Biochemist: The target is an HTH hxlR-type domain-containing protein: MKNSVCSLHATMELIGGKWKPLLLFHLLEGPQRSGVLQRMVPEISNKMFTQTMRELEHDQLLTRTVHAAVPPQVDYDLTTLGKSLAPILRDLDQWGKQFIS

The starting binder is an antibody Fv, numbered sequentially along each chain: VH: QVQLVQSGAEVKKPGASVKVSCKASGYSSTARRINWMRQAPGQGLEWMGWIHIIIGGPTYADKFQGRVTFTLDTSISTAYMELSRLRSDDTAVYYCARERWLSGGYGAISIWGQGTLVTVSS VL: DVVMTQSPLSLPVTLGQPASISCRSSQSLLDIDGFNDLHWYLQKPGQSPQLLIYEVSNRFSGVPDRFSGSGSGTDFTLKISRVEAEDVGVYYCMQSKQTPYTFGQGTKLEIK

Here is the predicted structure of the unmutated complex.
Amino acid sequence: MKNSVCSLHATMELIGGKWKPLLLFHLLEGPQRSGVLQRMVPEISNKMFTQTMRELEHDQLLTRTVHAAVPPQVDYDLTTLGKSLAPILRDLDQWGKQFIS
Amino acid sequence: QVQLVQSGAEVKKPGASVKVSCKASGYSSTARRINWMRQAPGQGLEWMGWIHIIIGGPTYADKFQGRVTFTLDTSISTAYMELSRLRSDDTAVYYCARERWLSGGYGAISIWGQGTLVTVSS
Amino acid sequence: DVVMTQSPLSLPVTLGQPASISCRSSQSLLDIDGFNDLHWYLQKPGQSPQLLIYEVSNRFSGVPDRFSGSGSGTDFTLKISRVEAEDVGVYYCMQSKQTPYTFGQGTKLEIK
Repeated sequence: MKNSVCSLHATMELIGGKWKPLLLFHLLEGPQRSGVLQRMVPEISNKMFTQTMRELEHDQLLTRTVHAAVPPQVDYDLTTLGKSLAPILRDLDQWGKQFIS
Repeated sequence: QVQLVQSGAEVKKPGASVKVSCKASGYSSTARRINWMRQAPGQGLEWMGWIHIIIGGPTYADKFQGRVTFTLDTSISTAYMELSRLRSDDTAVYYCARERWLSGGYGAISIWGQGTLVTVSS
Repeated sequence: DVVMTQSPLSLPVTLGQPASISCRSSQSLLDIDGFNDLHWYLQKPGQSPQLLIYEVSNRFSGVPDRFSGSGSGTDFTLKISRVEAEDVGVYYCMQSKQTPYTFGQGTKLEIK
């Protein structure tokens, strides 16, 4: 099972699902304030956003920085590993353009 | 049905190295990291670090940086911990354990191996 | 490093009576997103530690409902509503908010 598992399974374990590719894609342009990033994916709930970002952080695809402010400000940025997804995410976006008028 | 089975007890002299294996059986899509802990006789638990089961890229507690190495052999579902330049105060039971994503939970170390006693004596 | 301090370190209890264990962290474990990365483990005599409670109050699969956890920030509590003989062992709290992950000193629960 282990050696015969397609490497795409590893990819899907790390970035699969509806929300992870979308959030990662929007981080390709650089660091994003938490509220700004969430509004780029407007159908995501607060709970799902927080859960998803924590999963991406723990899988080392992004970093989270909490700034001392009132109210506190949270920024997300891709790691080197997260940035390596750029060609993949851009090709997915390009492929999807054929379905949007 | 997920289990972690560790290699057997070892007796080492000061200055030697030890390599403990930790073989996973069963399947889990929620497992992300193998953590390593140790427990000296009659003492509490001490975290040594972890390795991500997909990405690799181990993280070591500063105390062990430079002496410990975590590796994976994914072909046989086995993680390894190697500790070098052993001292008598490295005598402990060494544990591997799986860190999982639980519903609403992060960083929970849920399934522990049976432990491997490493005795360092002259 | 985040220091985890448990109280008491020794806890003799009569069977069927409640028990309570305190855990305090040197830094807040509360994240801006509302997470508290605090977990409870039981190490029965001669066994490996086992997860009881994760993220303060969630019981791990198979853990009896007589175990409950509460708290936030720096102060956390594990409660056992009715102690049974099988509950004997050493209880540890652990934080996973930041590396290194750190454990409390342990609380040894014994039956009187």

What does the site look like?

Structural biologist: It is mostly helical. VH covers target E13, L14, H58, D59 and L81, while acidic VL residues pair with target R54 and R64. Every structure and binding effect we discuss is a computational prediction, not a measurement.

Biochemist: What happens with VH I54→V + VL F35→E?

Structural biologist: VH I54 rests against target E13 and L14, and VL F35 against target T50 and R54. Predicted affinity is lower, so the starting design remains the current lead. The variant cannot be placed reliably on the target. Both mutations remove nonpolar surface, which may be the cost.

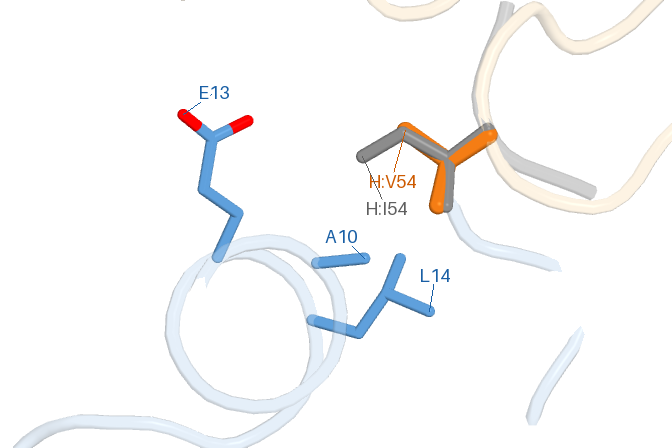
VH I54→V, old side chain gray and new orange, with target A10, E13 and L14 in blue. In every panel, a dashed line is a polar contact in that particular model; some don't hold up in repeat predictions, and the text doesn't count them.

Biochemist: And VH I55→L + VH W101→H?

Structural biologist: VH I55 touches target L14, D59 and L81; VH W101 lies against target H58. Predicted affinity is about the same, and neither mutation is kept. The leucine meets target Q60 and L81, while the histidine touches target E55 and hydrogen-bonds to D59, perhaps a fair exchange of contacts.

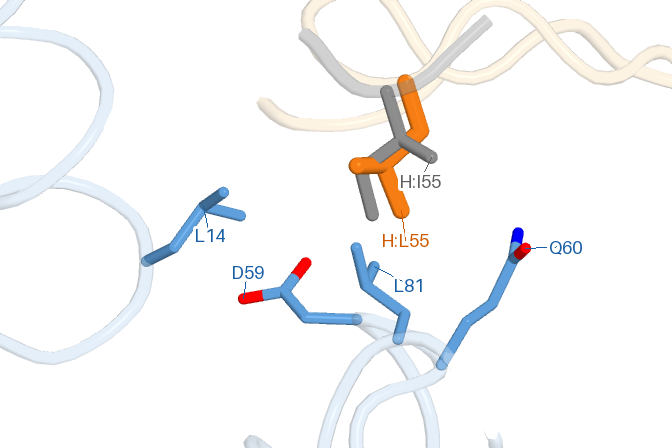
VH I55→L with target L14, D59, Q60 and L81.

Biochemist: What about VH W101→F + VL I32→V?

Structural biologist: The tryptophan sits on target H58, and the isoleucine on target P72 and V74. This variant has higher predicted affinity and becomes the current lead. VH F101 spans target E55, H58 and D59, and VL V32 meets target V66 and P72. The smaller ring may fit the helix better, though either mutation could be responsible.

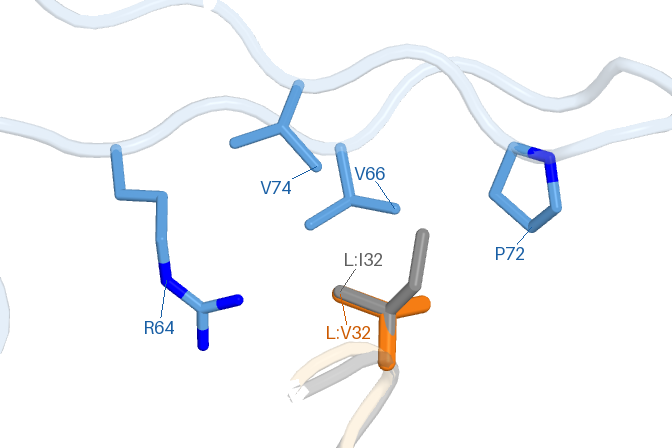
VL I32→V with target R64, V66, P72 and V74.

Biochemist: How does VH I53→L + VH G104→D fare?

Structural biologist: VH I53 has no consistent contact, and the VH G104 backbone hydrogen-bonds to target R54. With predicted affinity essentially unchanged, the current lead stays. Neither new residue engages the target steadily, but the VH S103 backbone now bonds to target R54, possibly compensating.

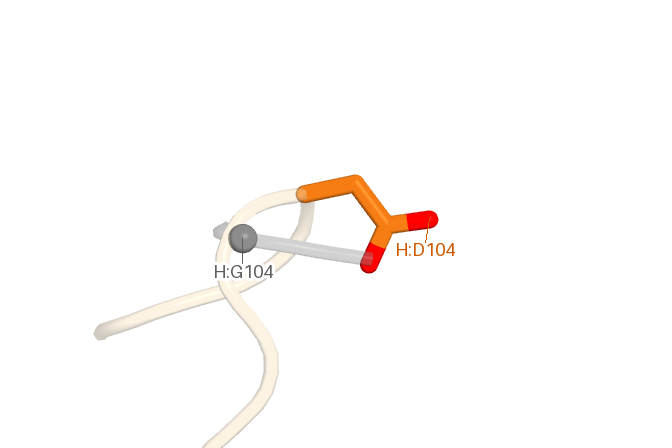
VH G104→D, with the old binder overlaid on the new pose.

Biochemist: And VH Y106→H + VL D33→H?

Structural biologist: VH Y106 lies along target R54, E55 and H58 and hydrogen-bonds to that helix's backbone. VL D33 touches target T50 and forms a salt bridge with R64. Here predicted affinity is lower, so both mutations are dropped. VH H106 contacts only target R54, and VL H33 trades the salt bridge for a hydrogen bond to target Y76. Reduced helix coverage or the missing charge could explain it.

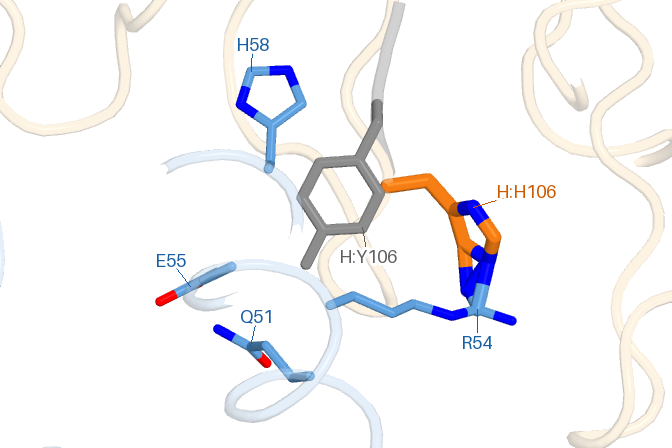
VH Y106→H with target Q51, R54, E55 and H58.

Biochemist: What does VH G107→I do alone?

Structural biologist: The glycine has no lasting contact with the target. Predicted affinity comes out higher, making this the current lead. The isoleucine packs against target R54 and H58, and the VH G105 backbone gains a hydrogen bond to target R54. Although VH R32 loses its salt bridge to target E13, filling empty space with a nonpolar side chain probably outweighs that.

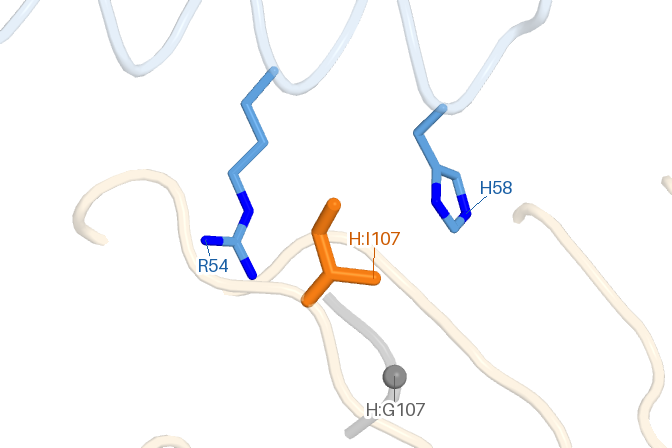
VH G107→I with target R54 and H58, the old binder overlaid on the new pose.

Biochemist: What about VH F101→Y + VL D33→A?

Structural biologist: VH F101 currently touches target E55 and H58; VL D33 touches target T50 and pairs with R64. Predicted affinity is far lower, and the variant is set aside. The tyrosine adds hydrogen bonds to target D59 and the E55 backbone, while the alanine retains only target T50. Losing the acid again is a plausible cause, but the added hydroxyl could also be costly.

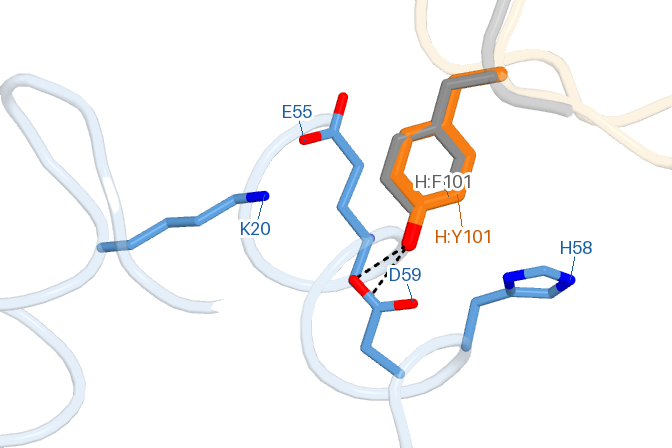
VH F101→Y with target K20, E55, H58 and D59.

Biochemist: And VH H52→A + VH I55→Q?

Structural biologist: VH H52 hydrogen-bonds to target D59, and VH I55 nestles among target L14, D59 and L81. The current lead stays, since this pair gives much lower predicted affinity. No dependable pose emerges. Alanine cannot make that side-chain bond, and polar glutamine probably suits the two target leucines poorly.

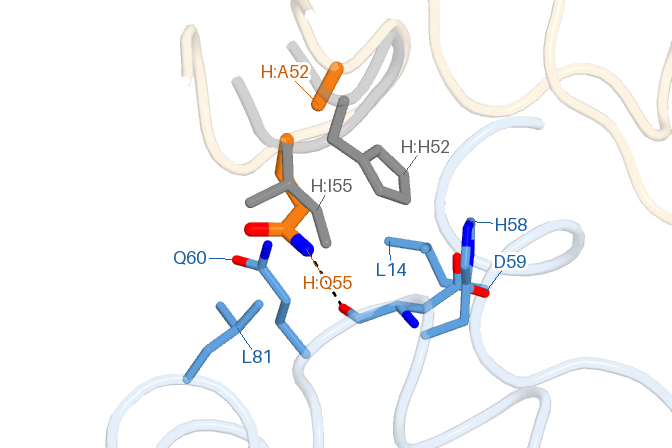
VH H52→A + VH I55→Q with target L14, H58, D59, Q60 and L81.

Biochemist: How about VH G105→Q + VL F35→Q?

Structural biologist: Both original residues engage target R54, the glycine by a backbone hydrogen bond and the phenylalanine by packing. Predicted affinity is lower, so neither mutation carries forward. VH Q105 merely grazes target Q51. VL Q35 hydrogen-bonds to target R54, but VH I107 loses its packing and VL D33 its salt bridge. The new bond apparently cannot repay those losses.

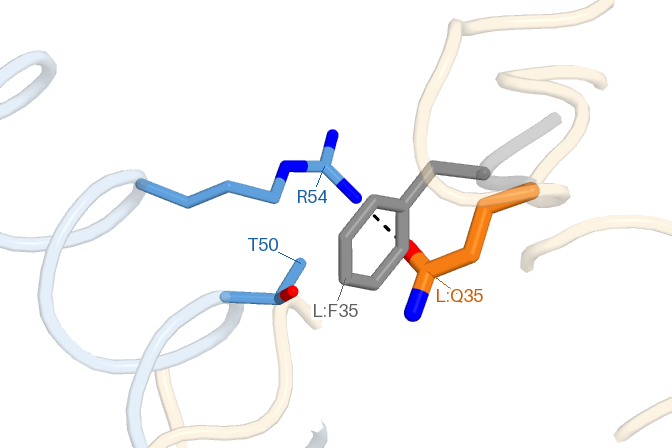
VL F35→Q with target T50 and R54.

Biochemist: What comes of VH G26→Y + VH G104→Q?

Structural biologist: These glycines only brush target M1 and Q51, respectively. Predicted affinity hardly moves, leaving the current lead in place. The tyrosine finds no steady partner and the glutamine still just brushes target Q51, suggesting both positions are peripheral.

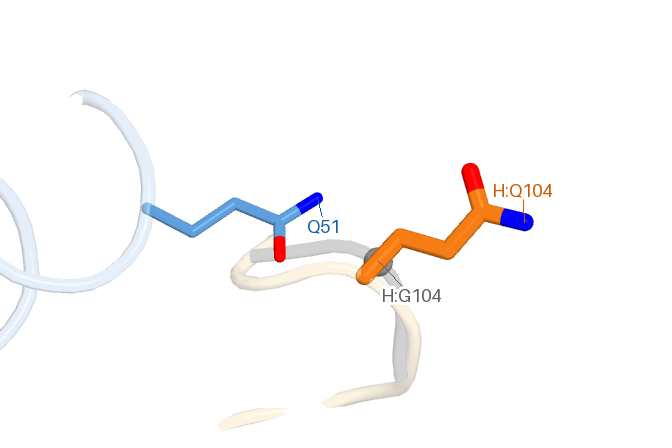
VH G104→Q with target Q51.

Biochemist: And VH I107→Q + VL E55→Y?

Structural biologist: VH I107 presses on target R54 and H58, and VL E55 forms a salt bridge with target R54. The result is lower predicted affinity, and the pair is dropped. The glutamine keeps only target H58, and the tyrosine scarcely reaches target R54. VL D31 and D33 now pair with that arginine, seemingly without making up for its lost partners.

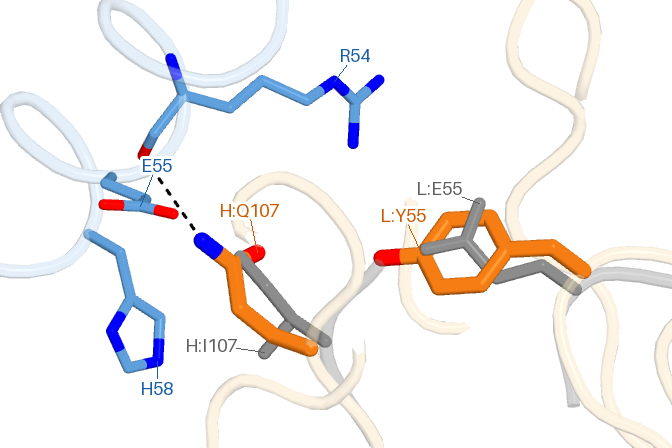
VH I107→Q + VL E55→Y with target R54, E55 and H58.

Biochemist: What about VH G26→N + VH Y27→I?

Structural biologist: VH G26 grazes target M1, while VH Y27 hydrogen-bonds to target H9 and E13. Predicted affinity is similar, so the current lead holds. The asparagine has no stable contact, the isoleucine touches target M1, and VH R32 regains its salt bridge to target E13, which may offset the lost bonds.

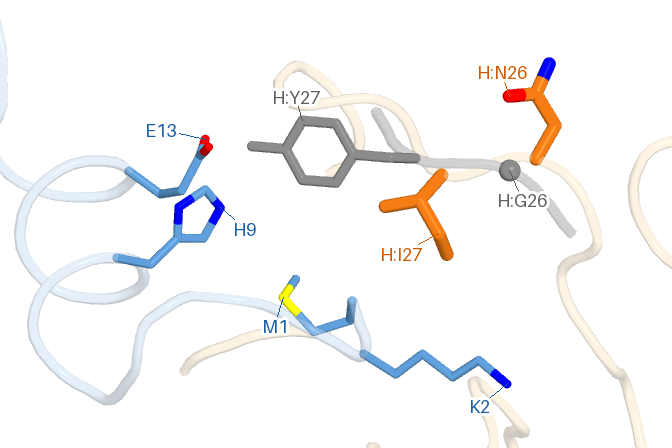
VH G26→N + VH Y27→I with target M1, K2, H9 and E13.

Biochemist: How does VH I53→L + VH I107→L compare?

Structural biologist: VH I53 now rests on target M1, and VH I107 on target R54 and H58. Predicted affinity is lower, and both isoleucines stay. VH L53 loses steady contact, VH L107 reaches only target H58, and VH R32 and R33 stop packing against that histidine. Since VH I53→L was tolerated earlier, side-chain shape at VH 107 is the likelier cause.

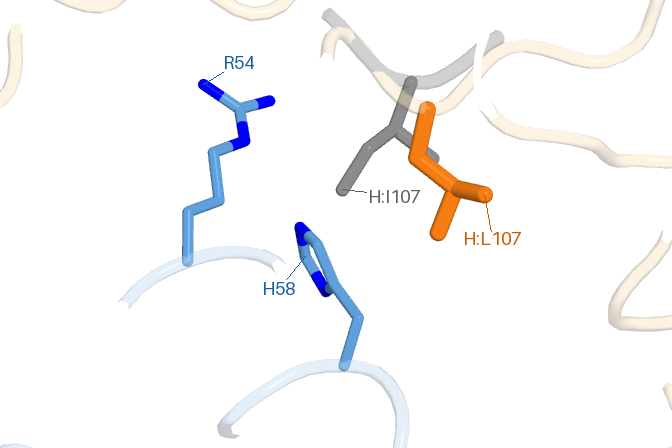
VH I107→L with target R54 and H58.

Biochemist: And VH T30→K + VL N36→T?

Structural biologist: Neither original residue contacts the target consistently. Predicted affinity is higher, and this becomes the current lead. VH K30 makes a backbone hydrogen bond to target E13, while VL T36 remains unengaged. VH R32 pairs with target E13 again, VH E99 hydrogen-bonds to target H58, and VL D33 switches from target R64 to R54. Better engagement of target E13 may help, but the mutations' effects cannot be separated.

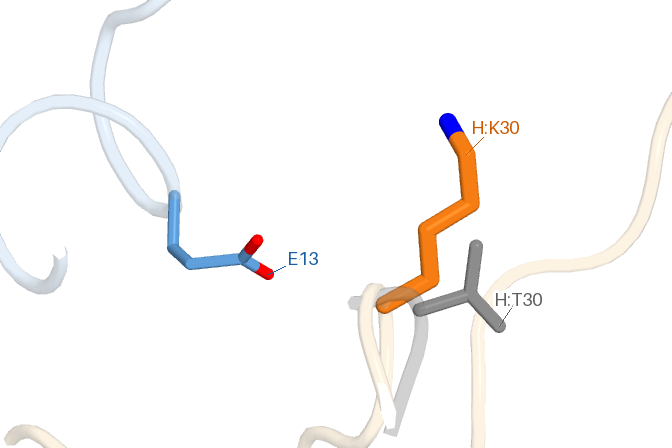
VH T30→K with target E13.

Biochemist: What happens with VH R33→K + VH I53→L?

Structural biologist: VH R33 packs against target H58 and hydrogen-bonds to its backbone and side chain; VH I53 touches target M1. There is little change in predicted affinity, so neither mutation is kept. Both replacements preserve the packing, although the lysine lacks the hydrogen bonds, which suggests those are dispensable.

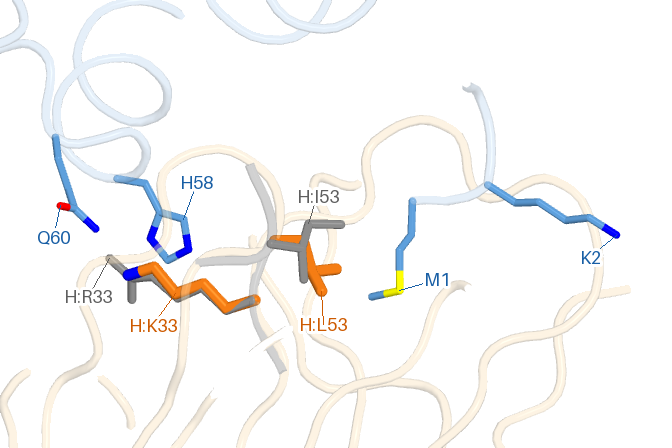
VH R33→K + VH I53→L with target M1, K2, H58 and Q60.

Biochemist: Which design ranks best overall?

Structural biologist: The one carrying VH T30→K + VH W101→F + VH G107→I + VL I32→V + VL N36→T. Its interface is modelled with confidence, and its predicted affinity is far higher than the starting design's: VH: QVQLVQSGAEVKKPGASVKVSCKASGYSSKARRINWMRQAPGQGLEWMGWIHIIIGGPTYADKFQGRVTFTLDTSISTAYMELSRLRSDDTAVYYCARERFLSGGYIAISIWGQGTLVTVSS VL: DVVMTQSPLSLPVTLGQPASISCRSSQSLLDVDGFTDLHWYLQKPGQSPQLLIYEVSNRFSGVPDRFSGSGSGTDFTLKISRVEAEDVGVYYCMQSKQTPYTFGQGTKLEIK

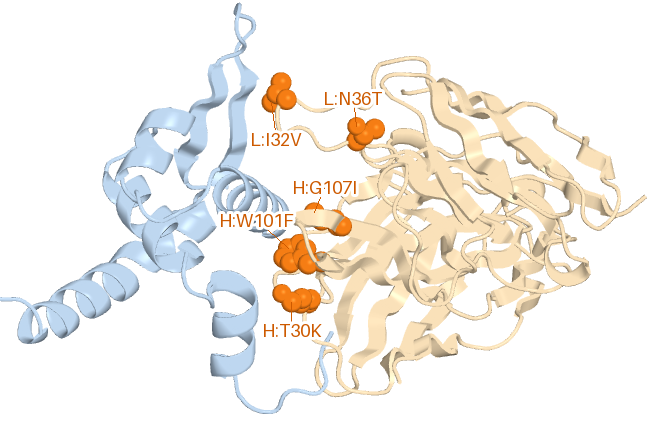
The final complex, target pale blue and binder pale orange, with side chains that differ from the start as orange spheres.

Biochemist: So what does this target want from a binder?

Structural biologist: The predictions favor nonpolar packing around target R54 and H58, bordered by complementary charges. Isoleucine at VH 107 has the clearest support, because it was introduced alone. The rest is inferred from paired mutations and contacts: phenylalanine at VH 101 and VL 35, and acids at VL 31, 33, 37 and 55 facing target R54 and R64. Around target E13, L14, D59 and L81, the favored arrangement has basic residues at VH 30 and 32, a hydrogen-bonding histidine at VH 52, and bulky aliphatic side chains at VH 54 and 55.

VH 26 and 104 appear tolerant. The predictions argue against removing the acids at VL 33 or 55, placing polar side chains at VH 55, VH 107 or VL 35, and assuming that leucine can stand in for isoleucine at VH 107.